Design review: a nanobody against 27-O-demethylrifamycin SV methyltransferase

The target was a 27-O-demethylrifamycin SV methyltransferase from Chlamydiota, or possibly one domain of it.

Target sequence: MNSNSENHGLSLISNQEENIYSVGMSTGGIAEIRMARALPNRHILATNIELEGANFAQHQIEQASLSDRIKVKIEDIAKPLPYADESFDFVYARLVLHYLPKPDLQNALQELHRILKSTGRIFVIVRSAACLEAQEGYYNPKNGMTTYTSKNGDTYNRYFHSEDSICDFLKSVGFYIKHIKTYDEQLCIDFQRTKPSNNIDNLIEVYASKSLEKNL

The binder was a nanobody (VHH) of 121 residues.

Starting sequence: QVQLVESGGGLVQAGGSLRLSCAASGFTVSKHSMRWYRQAPGKEREWVAAIYKHGGSTYYADSVKGRFTISRDNAKNTVYLQMNSLKPEDTAVYYCNVVMAIRWGEGEEYWGQGTQVTVSA

Backbone model:
Amino acid sequence: MNSNSENHGLSLISNQEENIYSVGMSTGGIAEIRMARALPNRHILATNIELEGANFAQHQIEQASLSDRIKVKIEDIAKPLPYADESFDFVYARLVLHYLPKPDLQNALQELHRILKSTGRIFVIVRSAACLEAQEGYYNPKNGMTTYTSKNGDTYNRYFHSEDSICDFLKSVGFYIKHIKTYDEQLCIDFQRTKPSNNIDNLIEVYASKSLEKNL
Amino acid sequence: QVQLVESGGGLVQAGGSLRLSCAASGFTVSKHSMRWYRQAPGKEREWVAAIYKHGGSTYYADSVKGRFTISRDNAKNTVYLQMNSLKPEDTAVYYCNVVMAIRWGEGEEYWGQGTQVTVSA
Repeated sequence: MNSNSENHGLSLISNQEENIYSVGMSTGGIAEIRMARALPNRHILATNIELEGANFAQHQIEQASLSDRIKVKIEDIAKPLPYADESFDFVYARLVLHYLPKPDLQNALQELHRILKSTGRIFVIVRSAACLEAQEGYYNPKNGMTTYTSKNGDTYNRYFHSEDSICDFLKSVGFYIKHIKTYDEQLCIDFQRTKPSNNIDNLIEVYASKSLEKNL
Repeated sequence: QVQLVESGGGLVQAGGSLRLSCAASGFTVSKHSMRWYRQAPGKEREWVAAIYKHGGSTYYADSVKGRFTISRDNAKNTVYLQMNSLKPEDTAVYYCNVVMAIRWGEGEEYWGQGTQVTVSA
């Protein structure tokens, strides 16, 4: 089952953008495999904070014969990244930044801005404050996080953004907003994308550039 | 042999000022983005300020914006952090940092030893 927000993000990656940093890599490496297949010389550095998810995605990439063009790493983007300035053409950050409290999000965005080329672009999807969990959870104004406990007792912790909040974060480290959209999407709950969620998520999509574009 | 050496830390009263220096060797500071980080006891290291190689654009964490200024002196191959209106929450070890390319998608991080800043109430 393909995601509309994923399809939107992939459509924004042009044939000029060969070197991609994919933050919090997609379930099973689906988006990253699609990125690599769209352009033969494209290289993706894909990160995951969880070892089991990273190992599963690595296996899928090997089965697709794309190990030479997709590199998987365990990496915490809230910490300094081991990449030189201006190493990447595009940052793909779908459904990942809302896990970061305010100081960590600021650290991460500064690093994502640094590692992008001057012509580089970033695509962001985060969950909005219109999500039901944001209204039912406990909000901590010091770090921006909302804690929500499900009926099964599982605890979730997310930064539910407004359009203004995520745009202010991006602008604060030097990004220029190209568009912002808020819309509903039904997400999947499994790595194979075969089990749609019973909930509709309200998502904020942001597309931004590192440089102010004029007469290119 | 890339080397970064911080200096200029110390004890200062709240509201005071300090200027930190990061003397660099083995590379040219104007050709790389240079950054300051800090780490308070029991906390994660956090970004403070950056100065970019092209155009020398500067960026700051919200907690220090308007109080701290990053700059560089290319003749001395040195990066500075001017810290004004210091607060007790600015107490930390301050580090400068650069990342240099090895190859695409791979860089090597260099850190200084750090310099302690202590702000008394």

The site centered on the target's loop from Pro80 to Phe88. It also took in the helical residues Gln110, Glu111 and Arg114 and the strand residues Asn19, His43, Ile44, Leu45 and Lys71. Residues are numbered sequentially along each chain, not by an antibody scheme.

Every structure and outcome here was computed, not measured in an assay. At each step a script altered the best design so far, called the template, and the variant was compared with it.

Step 1. The modeled complex suggested that methionine in place of Ser33, in the binder's CDR1, loosened binding. The serine had hydrogen-bonded to the target's Asp85 through both its backbone and its side chain. With methionine, the nanobody could not be placed reliably on the target. A longer, nonpolar side chain cannot replace a hydroxyl beside a carboxylate, and it may also have been too bulky. The starting design remained the template.

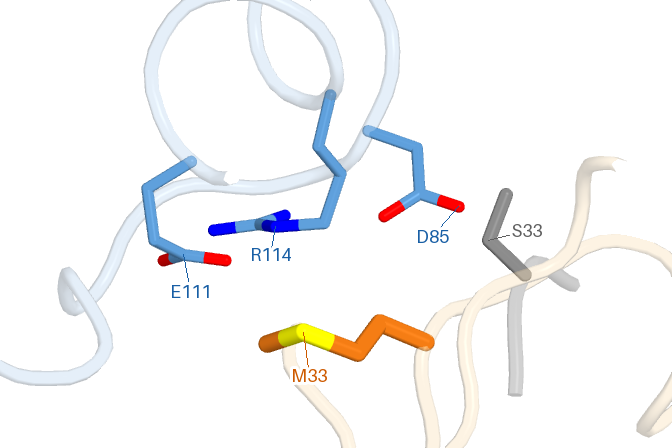
Methionine in place of Ser33 near Asp85, Glu111 and Arg114, with the old side chain in gray, the new one in orange and the target's residues in blue. In every panel, a dashed line is a polar contact in that particular model; a bond that most other predictions lack is treated as absent in the text.

Step 2. There was reason to expect that valine in place of Ala101, in CDR3, made binding weaker. The alanine had only grazed the target's Ala84, yet the variant had no dependable binding geometry. So light a contact did not explain the loss, although a branched side chain might have crowded the site or altered the shape of CDR3. Ala101 was kept.

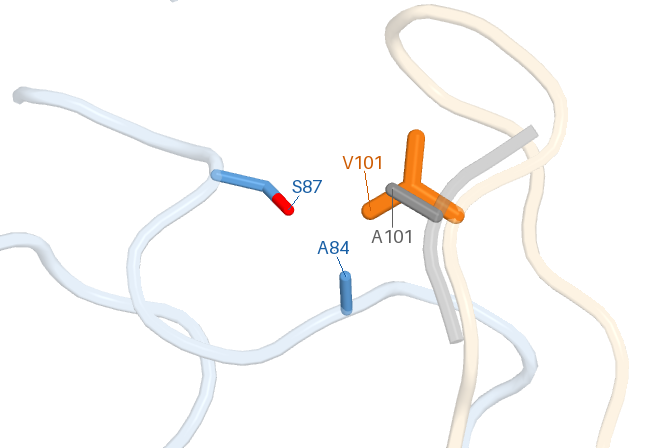
Valine in place of Ala101, shown with the target's Ala84 and Ser87.

Step 3. For the variant with threonine in place of Glu106, also in CDR3, the predicted result was a loss in binding relative to the template. The glutamate had made only glancing contact with the target's Pro82 and Tyr83, but the complex became uncertain once it was replaced. The change removed a charge and added branching near the backbone, and the contacts did not show whether either mattered. Glu106 stayed.

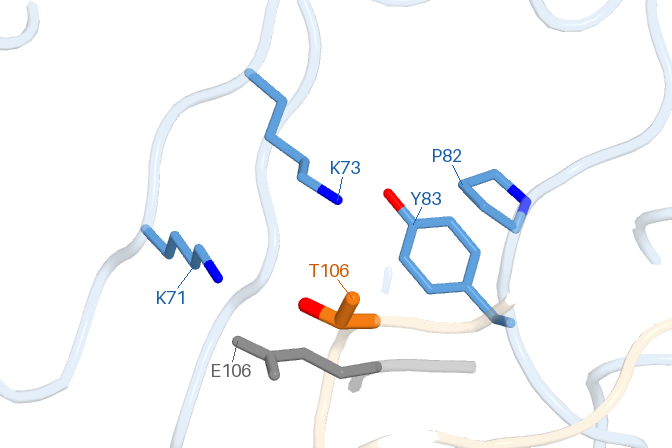
Threonine in place of Glu106, shown with the target's Lys71, Lys73, Pro82 and Tyr83.

Step 4. The computed effect on binding of glycine in place of Arg35, in CDR1, was unfavorable. The arginine had formed a salt bridge with the target's Glu111 and rested against Arg114, despite their like charges. Glycine offered neither charge nor reach, and no reliable pose emerged. The salt bridge was probably worth more than any repulsion from Arg114 cost. The template was unchanged.

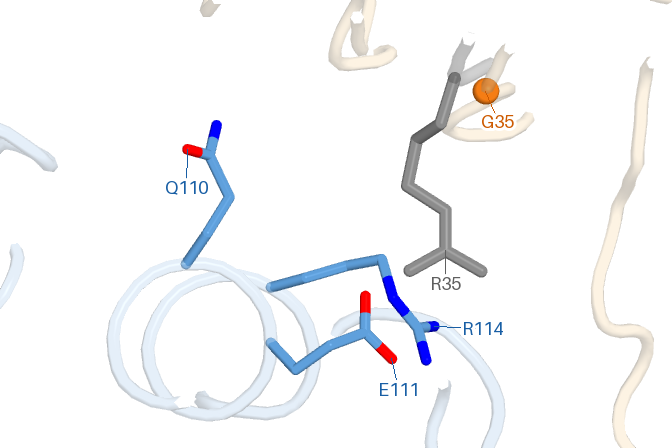
Glycine in place of Arg35, shown with the target's Gln110, Glu111 and Arg114.

Step 5. With aspartate in place of Gly56 in CDR2 and serine in place of Gly107 in CDR3, predicted affinity improved over the template. Position 56 made no steady target contact before or after. Gly107 had shared a backbone-to-backbone hydrogen bond with the target's Pro82, whereas the serine lay against Tyr83 and hydrogen-bonded to the backbone of Ala84. Elsewhere, the binder's Ser33 gained contact with Arg114, and its Lys53 with Asp85. Its Trp47 traded Asn107 and Gln110 for Pro80, and its Arg35 no longer rested on Arg114. A small hydroxyl suits an exposed loop backbone, but the two changes came together and neither could be given the credit. Both were carried forward in a new template.

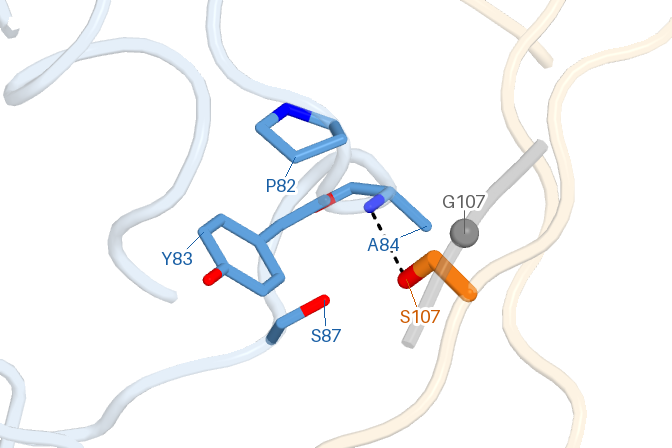
Serine in place of Gly107, shown with the target's Pro82, Tyr83, Ala84 and Ser87.

Step 6. Arginine in place of Tyr52 in CDR2, together with glycine in place of Ser107, made for a worse predicted binder. The tyrosine had leaned on the target's His113 and Arg114 and hydrogen-bonded to the Arg114 backbone. The arginine bonded to His113 and the Gln110 backbone instead, while still lying against Arg114, a potentially repulsive neighbor. Gly107 recovered its bond to Pro82 but gave up Tyr83 and Ala84. The binder's His54 also lost its hydrogen bond to Glu86, and its Trp104 exchanged Lys71 for Phe88. Either change could have been responsible, and neither was kept.

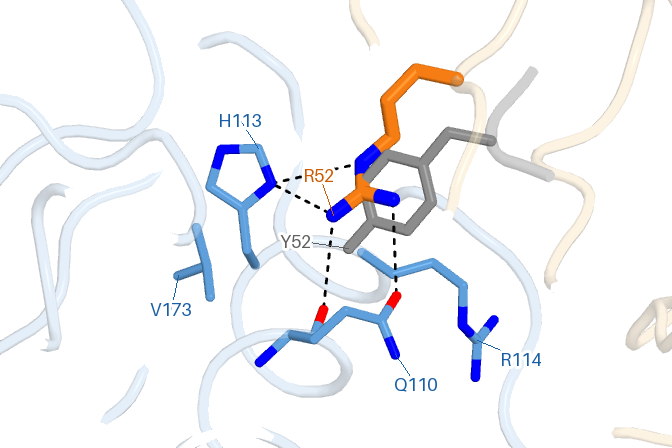
Arginine in place of Tyr52, shown with the target's Gln110, His113, Arg114 and Val173.

Step 7. The modeled complex suggested that alanine in place of Val99, in CDR3, tightened binding. The valine had touched the target's Tyr83 and Ala84, and the alanine touched only Tyr83. The binder's Tyr52 gained a hydrogen bond to Glu111, while its Ser33, Lys53 and Trp104 lost packing against Arg114, Glu86 and Ile44, respectively. Since the design improved while giving up contacts, the smaller side chain may have let the nanobody sit more comfortably against the target's loop. This variant became the template.

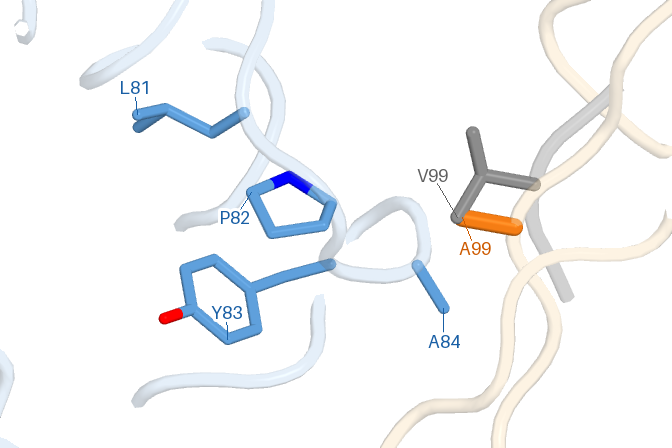
Alanine in place of Val99, shown with the target's Leu81, Pro82, Tyr83 and Ala84.

Step 8. There was reason to expect that alanine in place of Ser107 made binding much weaker. The serine had met the target's Tyr83 and bonded to the Ala84 backbone, and the alanine variant could not be positioned with any certainty. Only a hydroxyl separates the two residues, which pointed to that hydrogen bond as an anchor. Glycine had still allowed a defined pose, perhaps because its flexibility permitted the alternative backbone bond to Pro82. Ser107 was retained.

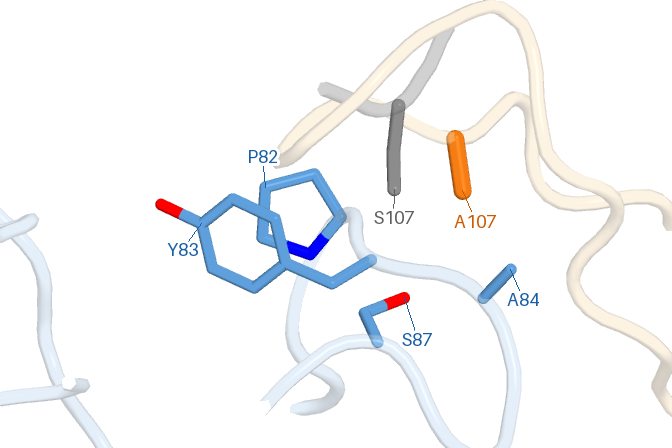
Alanine in place of Ser107, shown with the target's Pro82, Tyr83, Ala84 and Ser87.

Step 9. For the variant with threonine in place of His54 in CDR2 and alanine in place of Ser107, the predicted result was a large loss in binding. The histidine had hydrogen-bonded to the target's Glu86, and the serine to the Ala84 backbone. Again no trustworthy complex formed. Because Ala107 had been very damaging alone, the step showed only that threonine did not rescue it. The template stood.

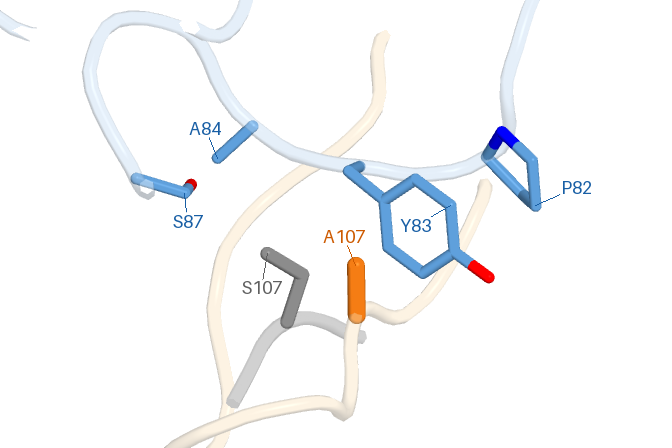
Alanine in place of Ser107, one of this step's two changes, near the target's Pro82, Tyr83, Ala84 and Ser87.

Step 10. The computed effect on binding of phenylalanine in place of Gly105, in CDR3, was strongly favorable. The glycine had just brushed the target's Asn19 and Ser87. The new ring settled against Asn19, His43, Ile44, Leu45 and Phe88, and the binder's neighboring Trp104 gained a backbone hydrogen bond to Asn19. The likely reason for the gain was that a large nonpolar side chain now covered a partly hydrophobic patch that glycine had left open. The change was carried into the template.

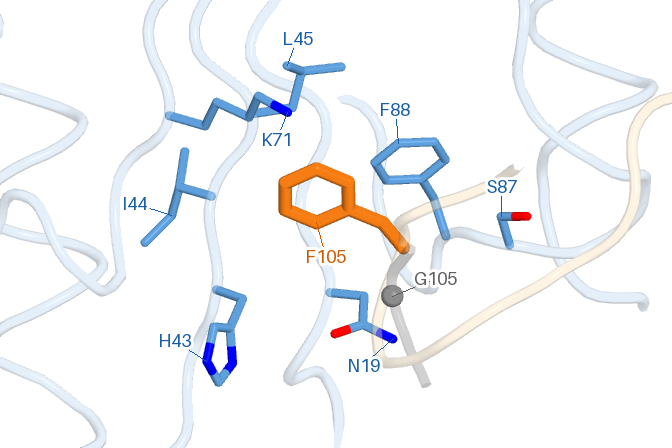
Phenylalanine in place of Gly105, shown with the target's Asn19, His43, Ile44, Leu45 and Phe88.

Step 11. With leucine in place of His54 and glutamine in place of Phe105, predicted affinity declined steeply. The leucine lost the hydrogen bond to the target's Glu86 and only skimmed His113. The glutamine still met Asn19 and His43, even bonding to the latter, but no longer reached Ile44, Leu45 or Phe88. The binder's Trp104 also lost its bond to Asn19. A polar amide was plausibly a poor substitute for the ring on that patch, though the leucine's share was not separated out. Both changes were dropped.

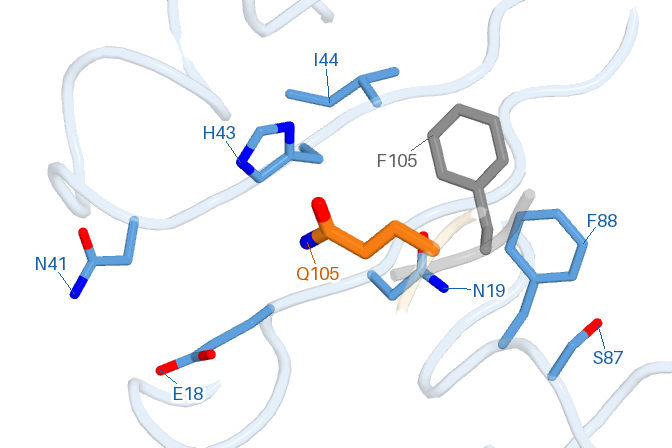
Glutamine in place of Phe105, shown with the target's Asn19, His43, Ile44 and Phe88.

Step 12. Isoleucine in place of His54 made for an essentially unchanged binder in the prediction. The hydrogen bond to the target's Glu86 gave way to faint contact with Glu86 and Lys210. That bond therefore appeared dispensable, which made position 105 the likelier source of the loss in step 11, although leucine and isoleucine need not behave alike. With nothing gained, His54 stayed.

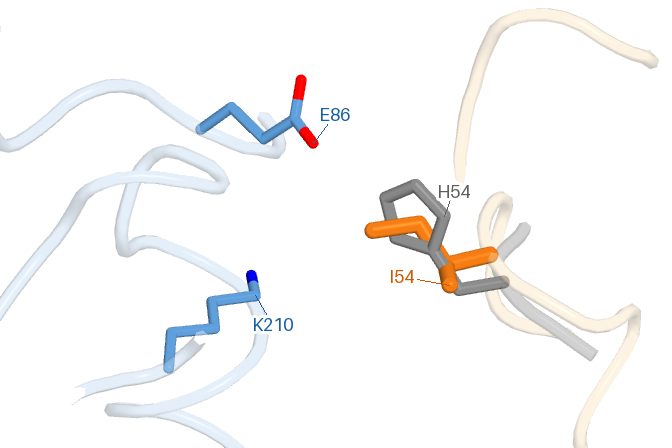
Isoleucine in place of His54, shown with the target's Glu86 and Lys210.

Step 13. The modeled complex suggested that phenylalanine in place of Tyr52, combined with tyrosine in place of Phe105, loosened binding. Without its hydroxyl, residue 52 lost the hydrogen bond to the target's Glu111 and the contact with Gln110, keeping only Arg114. With a hydroxyl added, residue 105 kept only His43 from its former patch. The pattern was consistent with a polar tip suiting the charged helix but not the surface around Ile44, Leu45 and Phe88. Neither change was tested alone, and neither was kept.

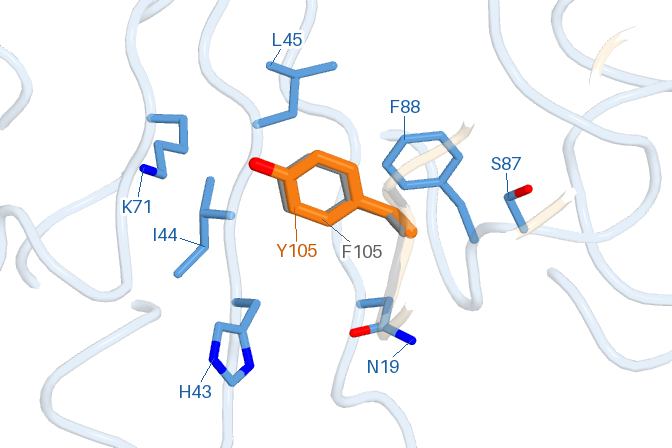
Tyrosine in place of Phe105, shown with the target's Asn19, His43, Ile44, Leu45 and Phe88.

Step 14. There was reason to expect that histidine in place of Tyr52, with asparagine in place of Ser107, made binding much weaker. The tyrosine had engaged the target's Gln110, Glu111 and Arg114, and the serine Tyr83 and Ala84. The variant had no well-defined pose. Histidine may have been too short to reach Glu111, or asparagine too large for the serine's niche, but the two effects could not be told apart. The template was left as it was.

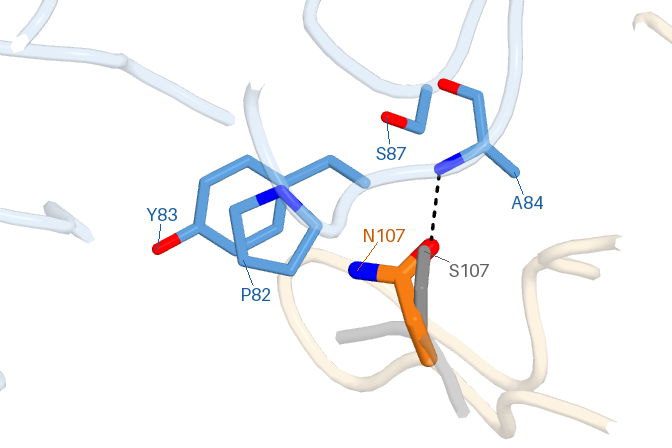
Asparagine in place of Ser107, shown with the target's Pro82, Tyr83, Ala84 and Ser87.

Step 15. For the variant with lysine in place of Arg35, the predicted result was rough parity with the template. Like the arginine, the lysine formed a salt bridge with the target's Glu111, bonded to the Leu81 backbone and sat near the like charge of Arg114. It added contact with Pro80, while the binder's Tyr59 lost a hydrogen bond to Gln110. Read alongside step 4, this suggested that the position needed a long, positively charged side chain and that either would serve. Arg35 was retained.

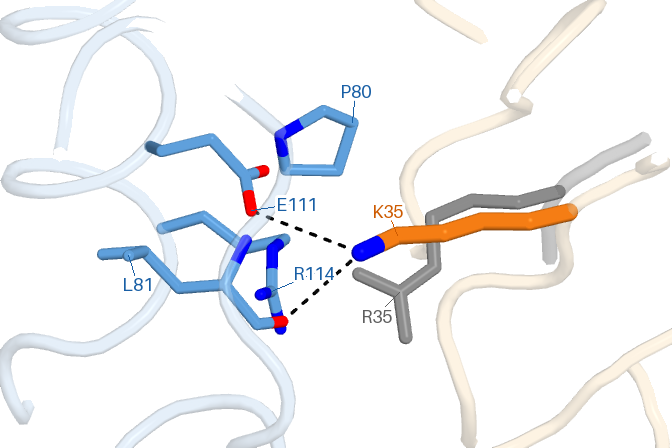
Lysine in place of Arg35, shown with the target's Pro80, Leu81, Glu111 and Arg114.

Step 16. The computed effect on binding of valine in place of Lys53, in CDR2, was close to null. The valine preserved contact with the target's Asp85 but gave up the salt bridge to Glu86. As in step 12, an interaction with Glu86 was lost at little apparent cost, perhaps because water competed well for that carboxylate. Lys53 stayed.

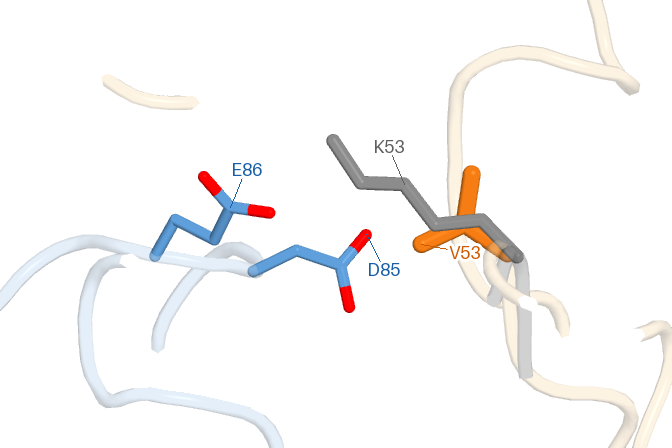
Valine in place of Lys53, shown with the target's Asp85 and Glu86.

The best design overall was the template from step 10, which differed from the start by Asp56, Ala99, Phe105 and Ser107. It was predicted to bind far better than the starting nanobody, and its interface was modeled with confidence.

Final sequence: QVQLVESGGGLVQAGGSLRLSCAASGFTVSKHSMRWYRQAPGKEREWVAAIYKHGDSTYYADSVKGRFTISRDNAKNTVYLQMNSLKPEDTAVYYCNVAMAIRWFESEEYWGQGTQVTVSA

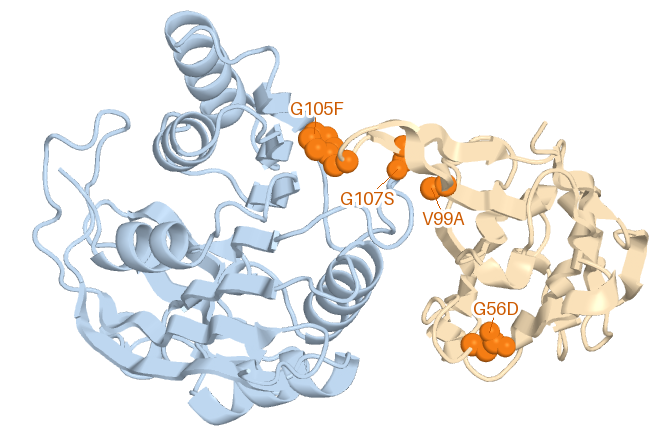
The whole final complex, with the target in pale blue, the binder in pale orange and the side chains that differ from the start as orange spheres.

The predictions favored a binder that gripped the target's central loop and the surfaces on both sides of it. In CDR3, they favored phenylalanine at 105 over the target's Asn19, His43, Ile44, Leu45 and Phe88, serine at 107 bonded to the Ala84 backbone, and a small alanine at 99 against Tyr83. In CDR1, they favored serine at 33 facing Asp85, and arginine or lysine at 35 paired with Glu111. Tyrosine at 52, which also bonded to Glu111, looked worth keeping, though it was only ever replaced alongside another change. The binder's positions 53 and 54 each tolerated a nonpolar substitute, and the contribution of its Asp56 was unresolved.

The predictions argued against methionine at 33, glycine at 35, valine at 101, threonine at 106 and alanine at 107. Less directly, from paired changes, they also argued against a more polar side chain at 105 and a larger one at 107.